# Nanobody mutations against a Gamasina chromo domain-containing protein

This site on a chromo domain-containing protein from Gamasina posed a mixed chemical problem: a binder had to cover nonpolar side chains on the target's strands while accommodating acidic loops and a charged helix nearby. The binder was a nanobody (VHH). All structures and outcomes described here were predicted, and none came from measurement.

Target sequence: MVSAEEKKDELRSDGEKKEKKARGFERGLEAEKILGATDAAGELMFLMKWKDSSDADVVPAKVANVKCPQVVIKYYEERLVWDSSTCGKDKK

Starting nanobody: QVQLQESGGGLVQAGGSLRLSCTTSGLTFRIAFMSWFRQAPGEEREFVGAIELRFGRTDYADSVKGRFTISRDNAKNTFYLQMNSLKTEDTAVYYCAALTYDPGYSGEFNWYWGQGTQVTVSS

Computed backbone of the complex, before any changes:
Amino acid sequence: MVSAEEKKDELRSDGEKKEKKARGFERGLEAEKILGATDAAGELMFLMKWKDSSDADVVPAKVANVKCPQVVIKYYEERLVWDSSTCGKDKK
Amino acid sequence: QVQLQESGGGLVQAGGSLRLSCTTSGLTFRIAFMSWFRQAPGEEREFVGAIELRFGRTDYADSVKGRFTISRDNAKNTFYLQMNSLKTEDTAVYYCAALTYDPGYSGEFNWYWGQGTQVTVSS
């Protein structure tokens, strides 16, 4: 017998989404490289390239920070701007 | 849904330049990234570069950094890949791909792909 809480959950989920495809880290793949970042979903998300897959999808940055911190660190290092070497002085 | 059409591919000599276009239509306001990928025969598809559309930040594969530039023309709903200093290893089918965000009840990112345009770099 379905309880009132289960009926409420069923109504929230709506029968339109009965199957759920694995996404992001749920795919069981190893992260290779971050291809970009976006805030279109209202939080920082990374576009992740996965090893042994030509596909990419987005993962929350807060999840990637925990699950593949070295990949995240490398991404930020590659985008770091070193203004201390150029601030107020020209190099010749 | 978003539709993409690449153009501008062709034959070019090594050291030359070529500009690819990706014309977009449909729900283009949903595009979060416009990306370029390429695939040579017998190889996996390779990321080339992307532009994030809110702030215009670009990222490139190391193999093309400094030689390729992504830009956009909002009035024409068109994105460009300017390819300079072309090498024979740049020979591939080039695809533009849009990653869209649909803020519907499950909040989903979806890929839309063009059909590809051939770039052949001869020595």

Numbering is sequential along each chain and follows no antibody scheme. Each trial was compared with the parent sequence, the best design up to that point.

## Trial 1: Leu99→Tyr

Leu99→Tyr in CDR3 was predicted to diminish binding and was not kept. Leucine had only grazed target Leu47 and Val58, whereas tyrosine packed against both and hydrogen-bonded to the Val58 backbone. These added contacts did not explain the loss, although a shift in the nanobody's placement suggested that the larger ring required adjustment elsewhere.

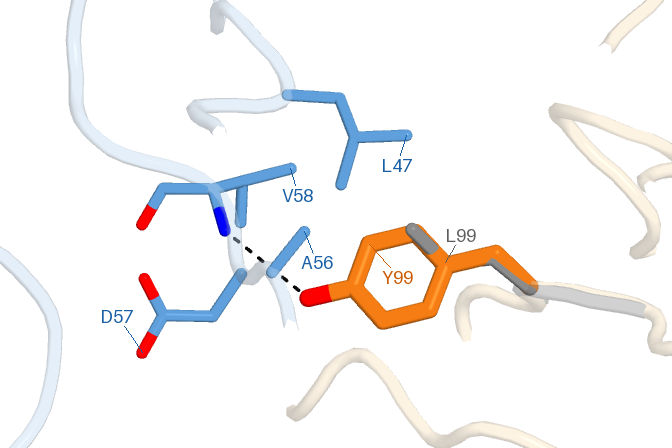
Leu99→Tyr near target Leu47 and Val58, with the old binder overlaid on the new pose, the old side chain gray, the new one orange and target residues blue. These views use one predicted model apiece and draw its polar contacts as dashes; the text goes by what most predictions agree on, which may be fewer bonds.

## Trial 2: Ser106→Tyr

Ser106→Tyr in CDR3 left predicted binding about the same, and serine stayed. Serine had no lasting target contact, and tyrosine merely brushed target Glu5, probably burying too little surface to matter.

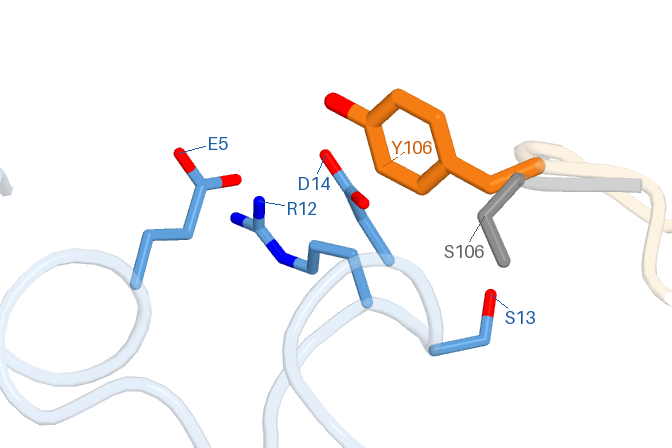
Ser106→Tyr with target Glu5, Arg12, Ser13 and Asp14, the old binder overlaid on the new pose.

## Trial 3: Arg54→Lys

With Arg54→Lys in CDR2, predicted binding was essentially unchanged, and arginine was retained. Lysine preserved the salt bridge to Asp39 in a target loop and also packed against it, suggesting that either positive side chain could serve.

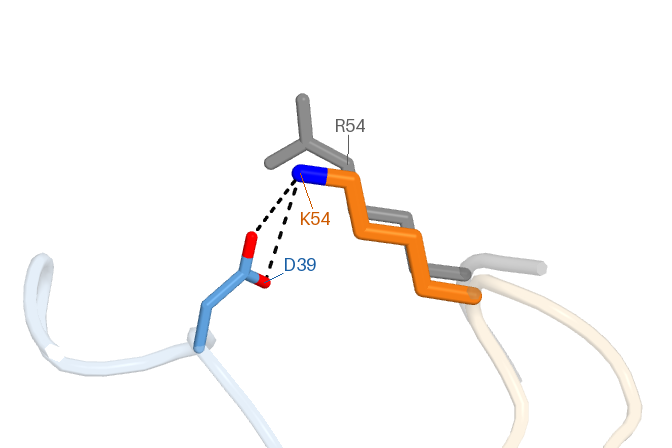
Arg54→Lys beside target Asp39.

## Trial 4: Arg54→Phe

The Arg54→Phe variant was predicted to bind far more weakly and was discarded. Phenylalanine lost the salt bridge to target Asp39 and found no consistent partner. New packing between binder Phe109 and target Met45 apparently could not make up for the missing charge pair.

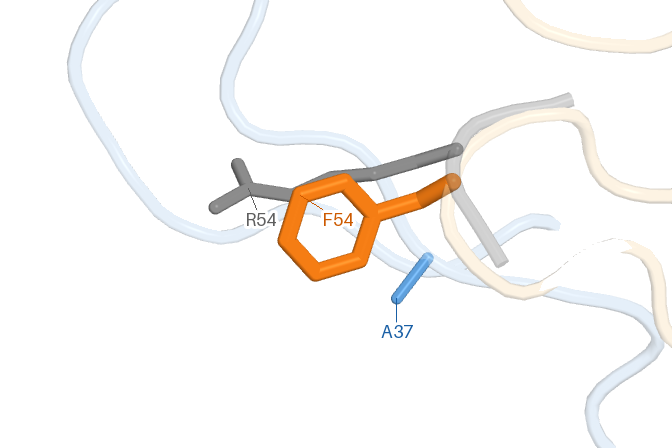
Arg54→Phe with target Ala37, the old binder overlaid on the new pose.

## Trial 5: Tyr101→His + Ser106→Gly

Tyr101→His + Ser106→Gly, both in CDR3, made no clear difference to predicted binding and were not adopted. Histidine, like tyrosine, lay against target Ala40 and Ala41, and it added a hydrogen bond to the Ala40 backbone. Binder position 106 remained without a partner. A smaller polar ring thus seemed adequate for this alanine pair.

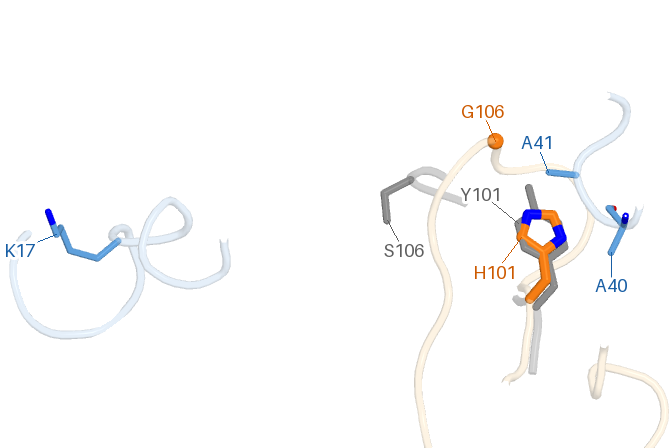
Tyr101→His + Ser106→Gly with target Lys17, Ala40 and Ala41.

## Trial 6: Tyr101→Leu + Trp111→Pro

Tyr101→Leu + Trp111→Pro in CDR3 was predicted to diminish binding greatly and was dropped. In the parent sequence, Tyr101 covered target Ala40 and Ala41, while Trp111 rested on target Leu47 and hydrogen-bonded to the Ala56 backbone. The variant could not be placed reliably, so its contacts were unknown. Proline lacks tryptophan's broad surface and hydrogen-bond donors, a plausible cause, but neither mutation was isolated.

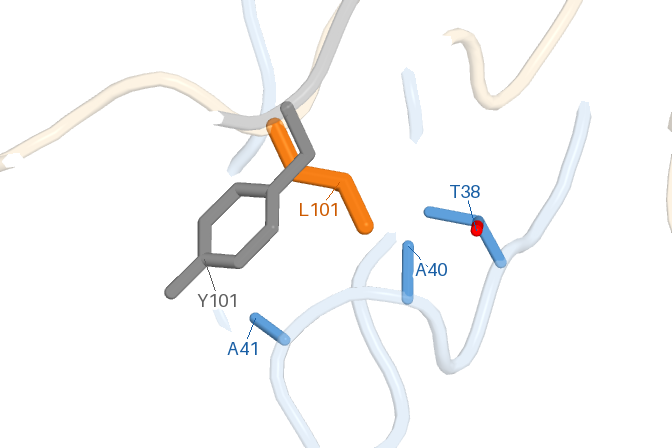
Tyr101→Leu with target Thr38, Ala40 and Ala41, the variant overlaid on the earlier design's pose.

## Trial 7: Ala32→Val + Arg57→Asn

The Ala32→Val + Arg57→Asn variant was predicted to bind more tightly and became the parent sequence. In CDR1, valine packed against target Thr38 and Ala40, which alanine had scarcely reached. In CDR2, asparagine made no stable contact but removed a positive charge from the vicinity of target Arg79. Fuller packing, reduced repulsion or both could have been responsible.

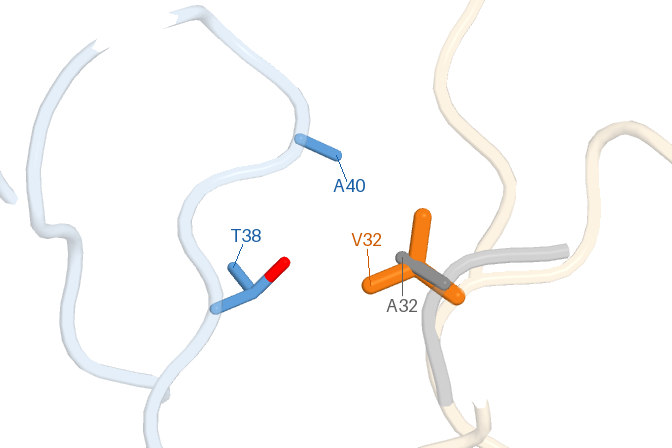
Ala32→Val beside target Thr38 and Ala40.

## Trial 8: Asn57→Trp + Asp59→Leu

Asn57→Trp + Asp59→Leu in CDR2 was predicted to diminish binding, so the parent sequence stood. Aspartate had formed salt bridges with target Lys33 and Arg79 and packed against Leu35. Leucine contacted target Leu35, Tyr75 and Arg79 but offered no countercharge. Tryptophan, replacing an unengaged asparagine, only skimmed Arg79, and the nanobody moved. Lost charge pairing was a likely cost, although the added bulk may have contributed.

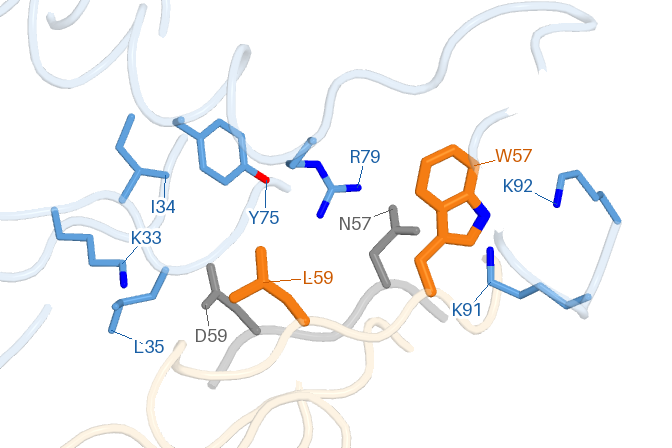
Asn57→Trp + Asp59→Leu with target Lys33, Leu35, Tyr75 and Arg79.

## Trial 9: Thr58→Glu + Leu99→Tyr

Thr58→Glu + Leu99→Tyr was predicted to boost binding, and both mutations were carried forward. In CDR2, glutamate lightly touched target Arg79, where threonine had been unengaged. Tyrosine again replaced leucine's glancing contacts with packing against target Leu47 and Val58 and a hydrogen bond to the Val58 backbone. Elsewhere, binder Glu52 and Asp59 gained hydrogen bonds to target Thr38 and Tyr75, respectively, and binder Phe55 met target Asp39. Because Leu99→Tyr alone had been unfavorable in the starting design, the gain probably depended on the glutamate or the altered surroundings.

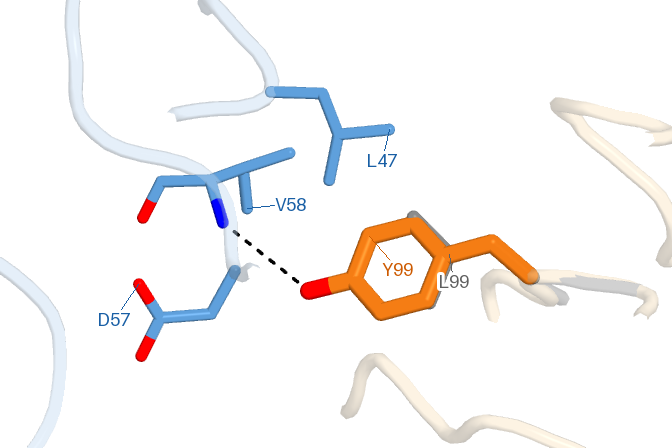
Leu99→Tyr with target Leu47, Asp57 and Val58, the old binder overlaid on the new pose.

## Trial 10: Tyr99→Phe

With Tyr99→Phe, the nanobody was predicted to bind more weakly, and tyrosine stayed. The ring still covered target Leu47 and Val58, but the hydrogen bond to the Val58 backbone disappeared. The nanobody shifted, losing its Glu52 contacts with target Thr38 and its Phe55 contact with target Asp39. In this parent sequence, the hydroxyl may have helped to hold the interface in register.

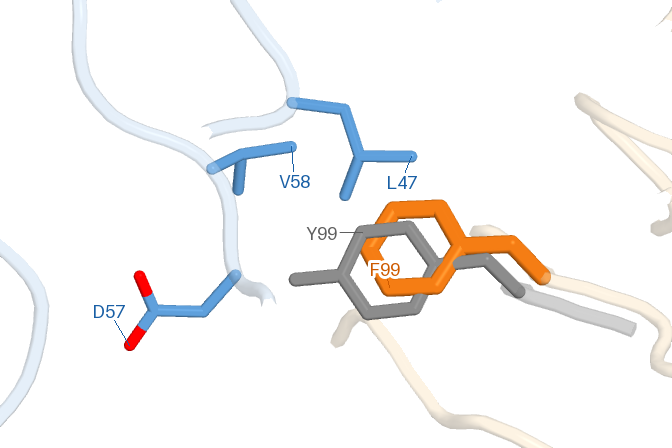
Tyr99→Phe beside target Leu47, Asp57 and Val58.

## Trial 11: Glu52→Asn + Arg54→His

Glu52→Asn + Arg54→His in CDR2 was predicted to diminish binding sharply and was rejected. Asparagine exchanged glutamate's packing and hydrogen bond with target Thr38 for a hydrogen bond to the Ala37 backbone. Histidine, usually neutral, lost the salt bridge to target Asp39, and binder Asp59 parted from target Tyr75. The result was consistent with a need for positive charge at binder position 54, without isolating it.

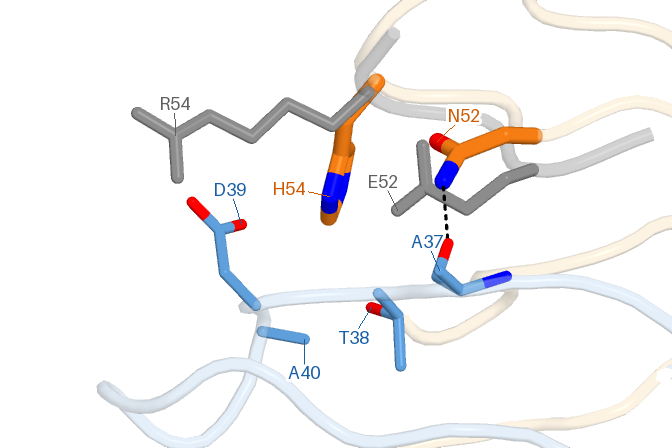
Glu52→Asn + Arg54→His with target Ala37, Thr38, Asp39 and Ala40.

## Trial 12: Ala50→Arg + Trp111→Val

The Ala50→Arg + Trp111→Val variant was predicted to bind much more weakly and was set aside. In CDR2, alanine had just reached target Leu35. Arginine hydrogen-bonded to that residue's backbone and packed against it and Gly36, but brought positive charge near target Arg79. Valine lost tryptophan's contacts with target Leu47 and Ala56. As the nanobody repositioned, its Tyr99 engaged target Ala56, and its Asp59 left target Leu35 and Tyr75. Repulsion, crowding and the missing indole were all possible causes.

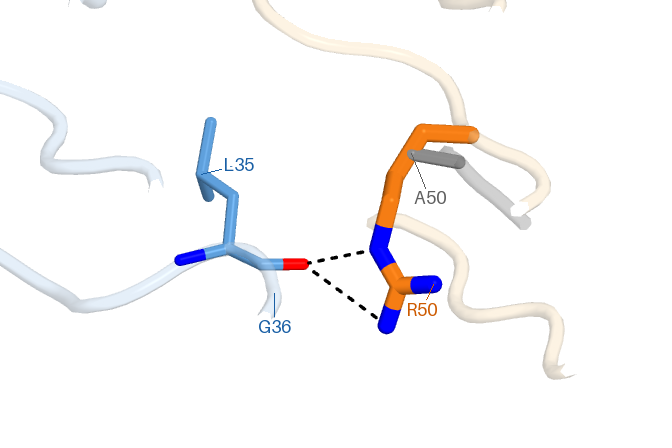
Ala50→Arg beside target Leu35 and Gly36.

## Trial 13: Phe55→Arg

Phe55→Arg in CDR2 was predicted to boost binding and entered the parent sequence. Phenylalanine had simply rested against target Asp39, whereas arginine formed a salt bridge with it, alongside binder Arg54. A cation presumably suited this carboxylate better than a nonpolar ring did, particularly with the binder's acidic Glu52 nearby.

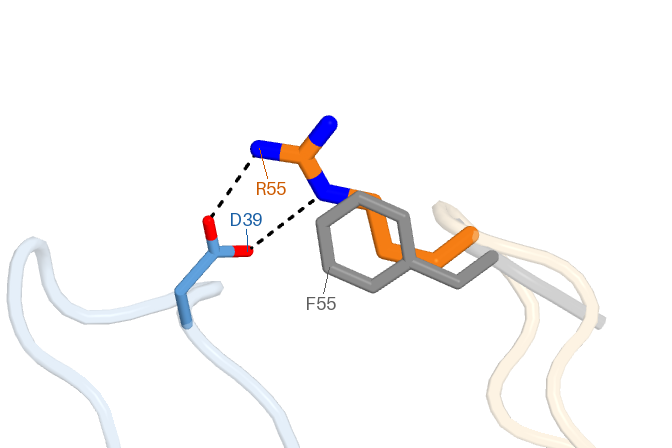
Phe55→Arg beside target Asp39.

## Trial 14: Gly107→Ala

Gly107→Ala in CDR3 had little effect on predicted binding and was not retained. Both residues made only marginal contact with target Arg23, so the added methyl group seemed to offer nothing. Binder Phe109 lost its packing against target Ala41 without evident cost.

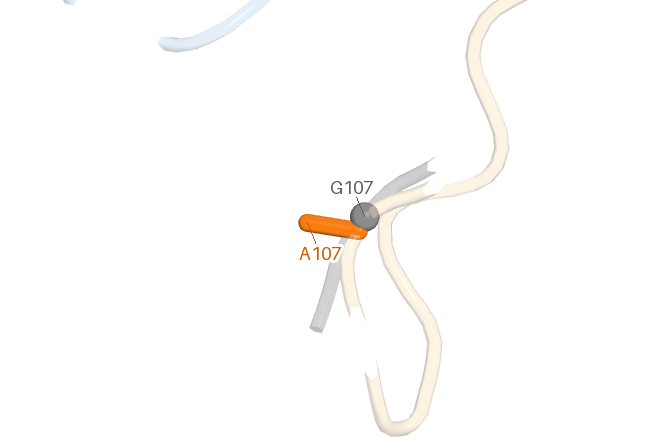
Gly107→Ala, with no target residue near enough to be drawn.

## Trial 15: Arg54→Phe + Trp111→His

Carrying Arg54→Phe + Trp111→His, the nanobody was predicted to bind far more weakly, and neither mutation was kept. Phenylalanine traded the salt bridge with target Asp39 for packing against Ala40. Histidine only grazed target Asp55 and Ala56, losing tryptophan's packing and hydrogen bond. The binding geometry changed: binder Phe33 reached target Val58, but binder Val32, Asn57 and Glu58 lost interactions with target Thr38, Ala37 and Arg79, respectively. Arg54→Phe had already been very costly alone, so histidine's share remained uncertain.

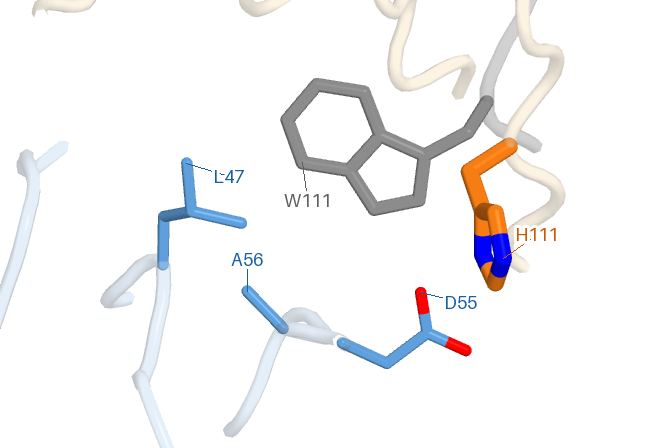
Trp111→His with target Leu47, Asp55 and Ala56.

## Trial 16: Tyr99→Phe

Tyr99→Phe, repeated in the parent sequence containing Arg55, left predicted binding about level and was not adopted. Phenylalanine again kept the packing against target Leu47 and Val58 and lost the backbone hydrogen bond, while binder Phe109 stopped packing against target Ala41. Unlike in trial 10, the nanobody stayed in place, perhaps because the added salt bridge made the hydroxyl dispensable.

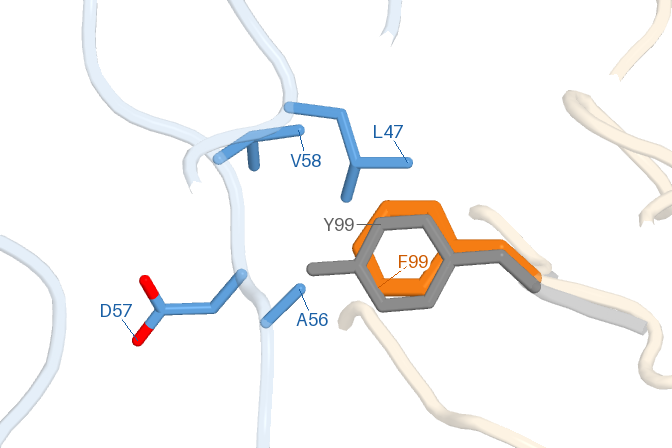
Tyr99→Phe with target Leu47, Ala56, Asp57 and Val58.

## The final design

The best design came from trial 13 and carried Ala32→Val + Phe55→Arg + Arg57→Asn + Thr58→Glu + Leu99→Tyr. It was predicted to bind far more tightly than the starting nanobody, with a confidently modelled interface.

Final nanobody: QVQLQESGGGLVQAGGSLRLSCTTSGLTFRIVFMSWFRQAPGEEREFVGAIELRRGNEDYADSVKGRFTISRDNAKNTFYLQMNSLKTEDTAVYYCAAYTYDPGYSGEFNWYWGQGTQVTVSS

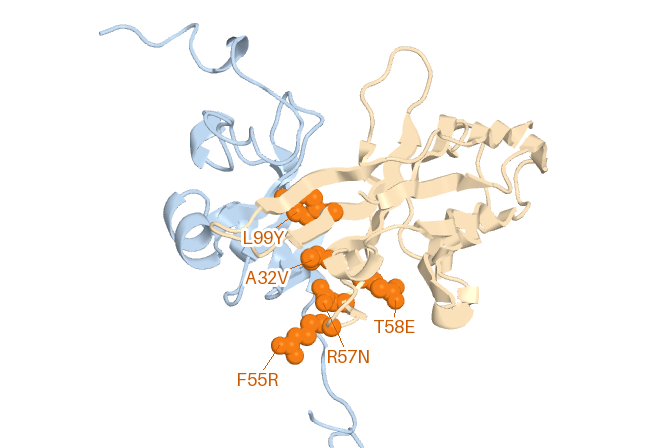
The final complex, with the target pale blue, the binder pale orange and side chains that differ from the start as orange spheres.

## What the predictions favored

The clearest preference was for positive charge facing target Asp39: arginine or lysine at binder position 54, and arginine at 55. Near target Arg79, the predictions favored neutral or acidic binder residues, namely Asn57, Glu58 and Asp59, although this evidence came from paired mutations.

The favored packing surface placed binder Val32 against target Thr38 and Ala40, tyrosine or histidine at 101 over target Ala40 and Ala41, and binder Trp111 on target Leu47. Tyrosine at binder position 99 suited the later designs, but its value depended on context. Binder Phe33, Phe47 and Phe109 supplied further packing, and framework Arg45 and Asp62 paired with target Asp55 and Lys33, though none of these was varied. The mutations tried at binder positions 106 and 107 mattered little.

The predictions argued against removing the charge at binder position 54. Less directly, because other mutations accompanied them, they also disfavored replacing binder Trp111 or Asp59 and placing arginine near target Arg79.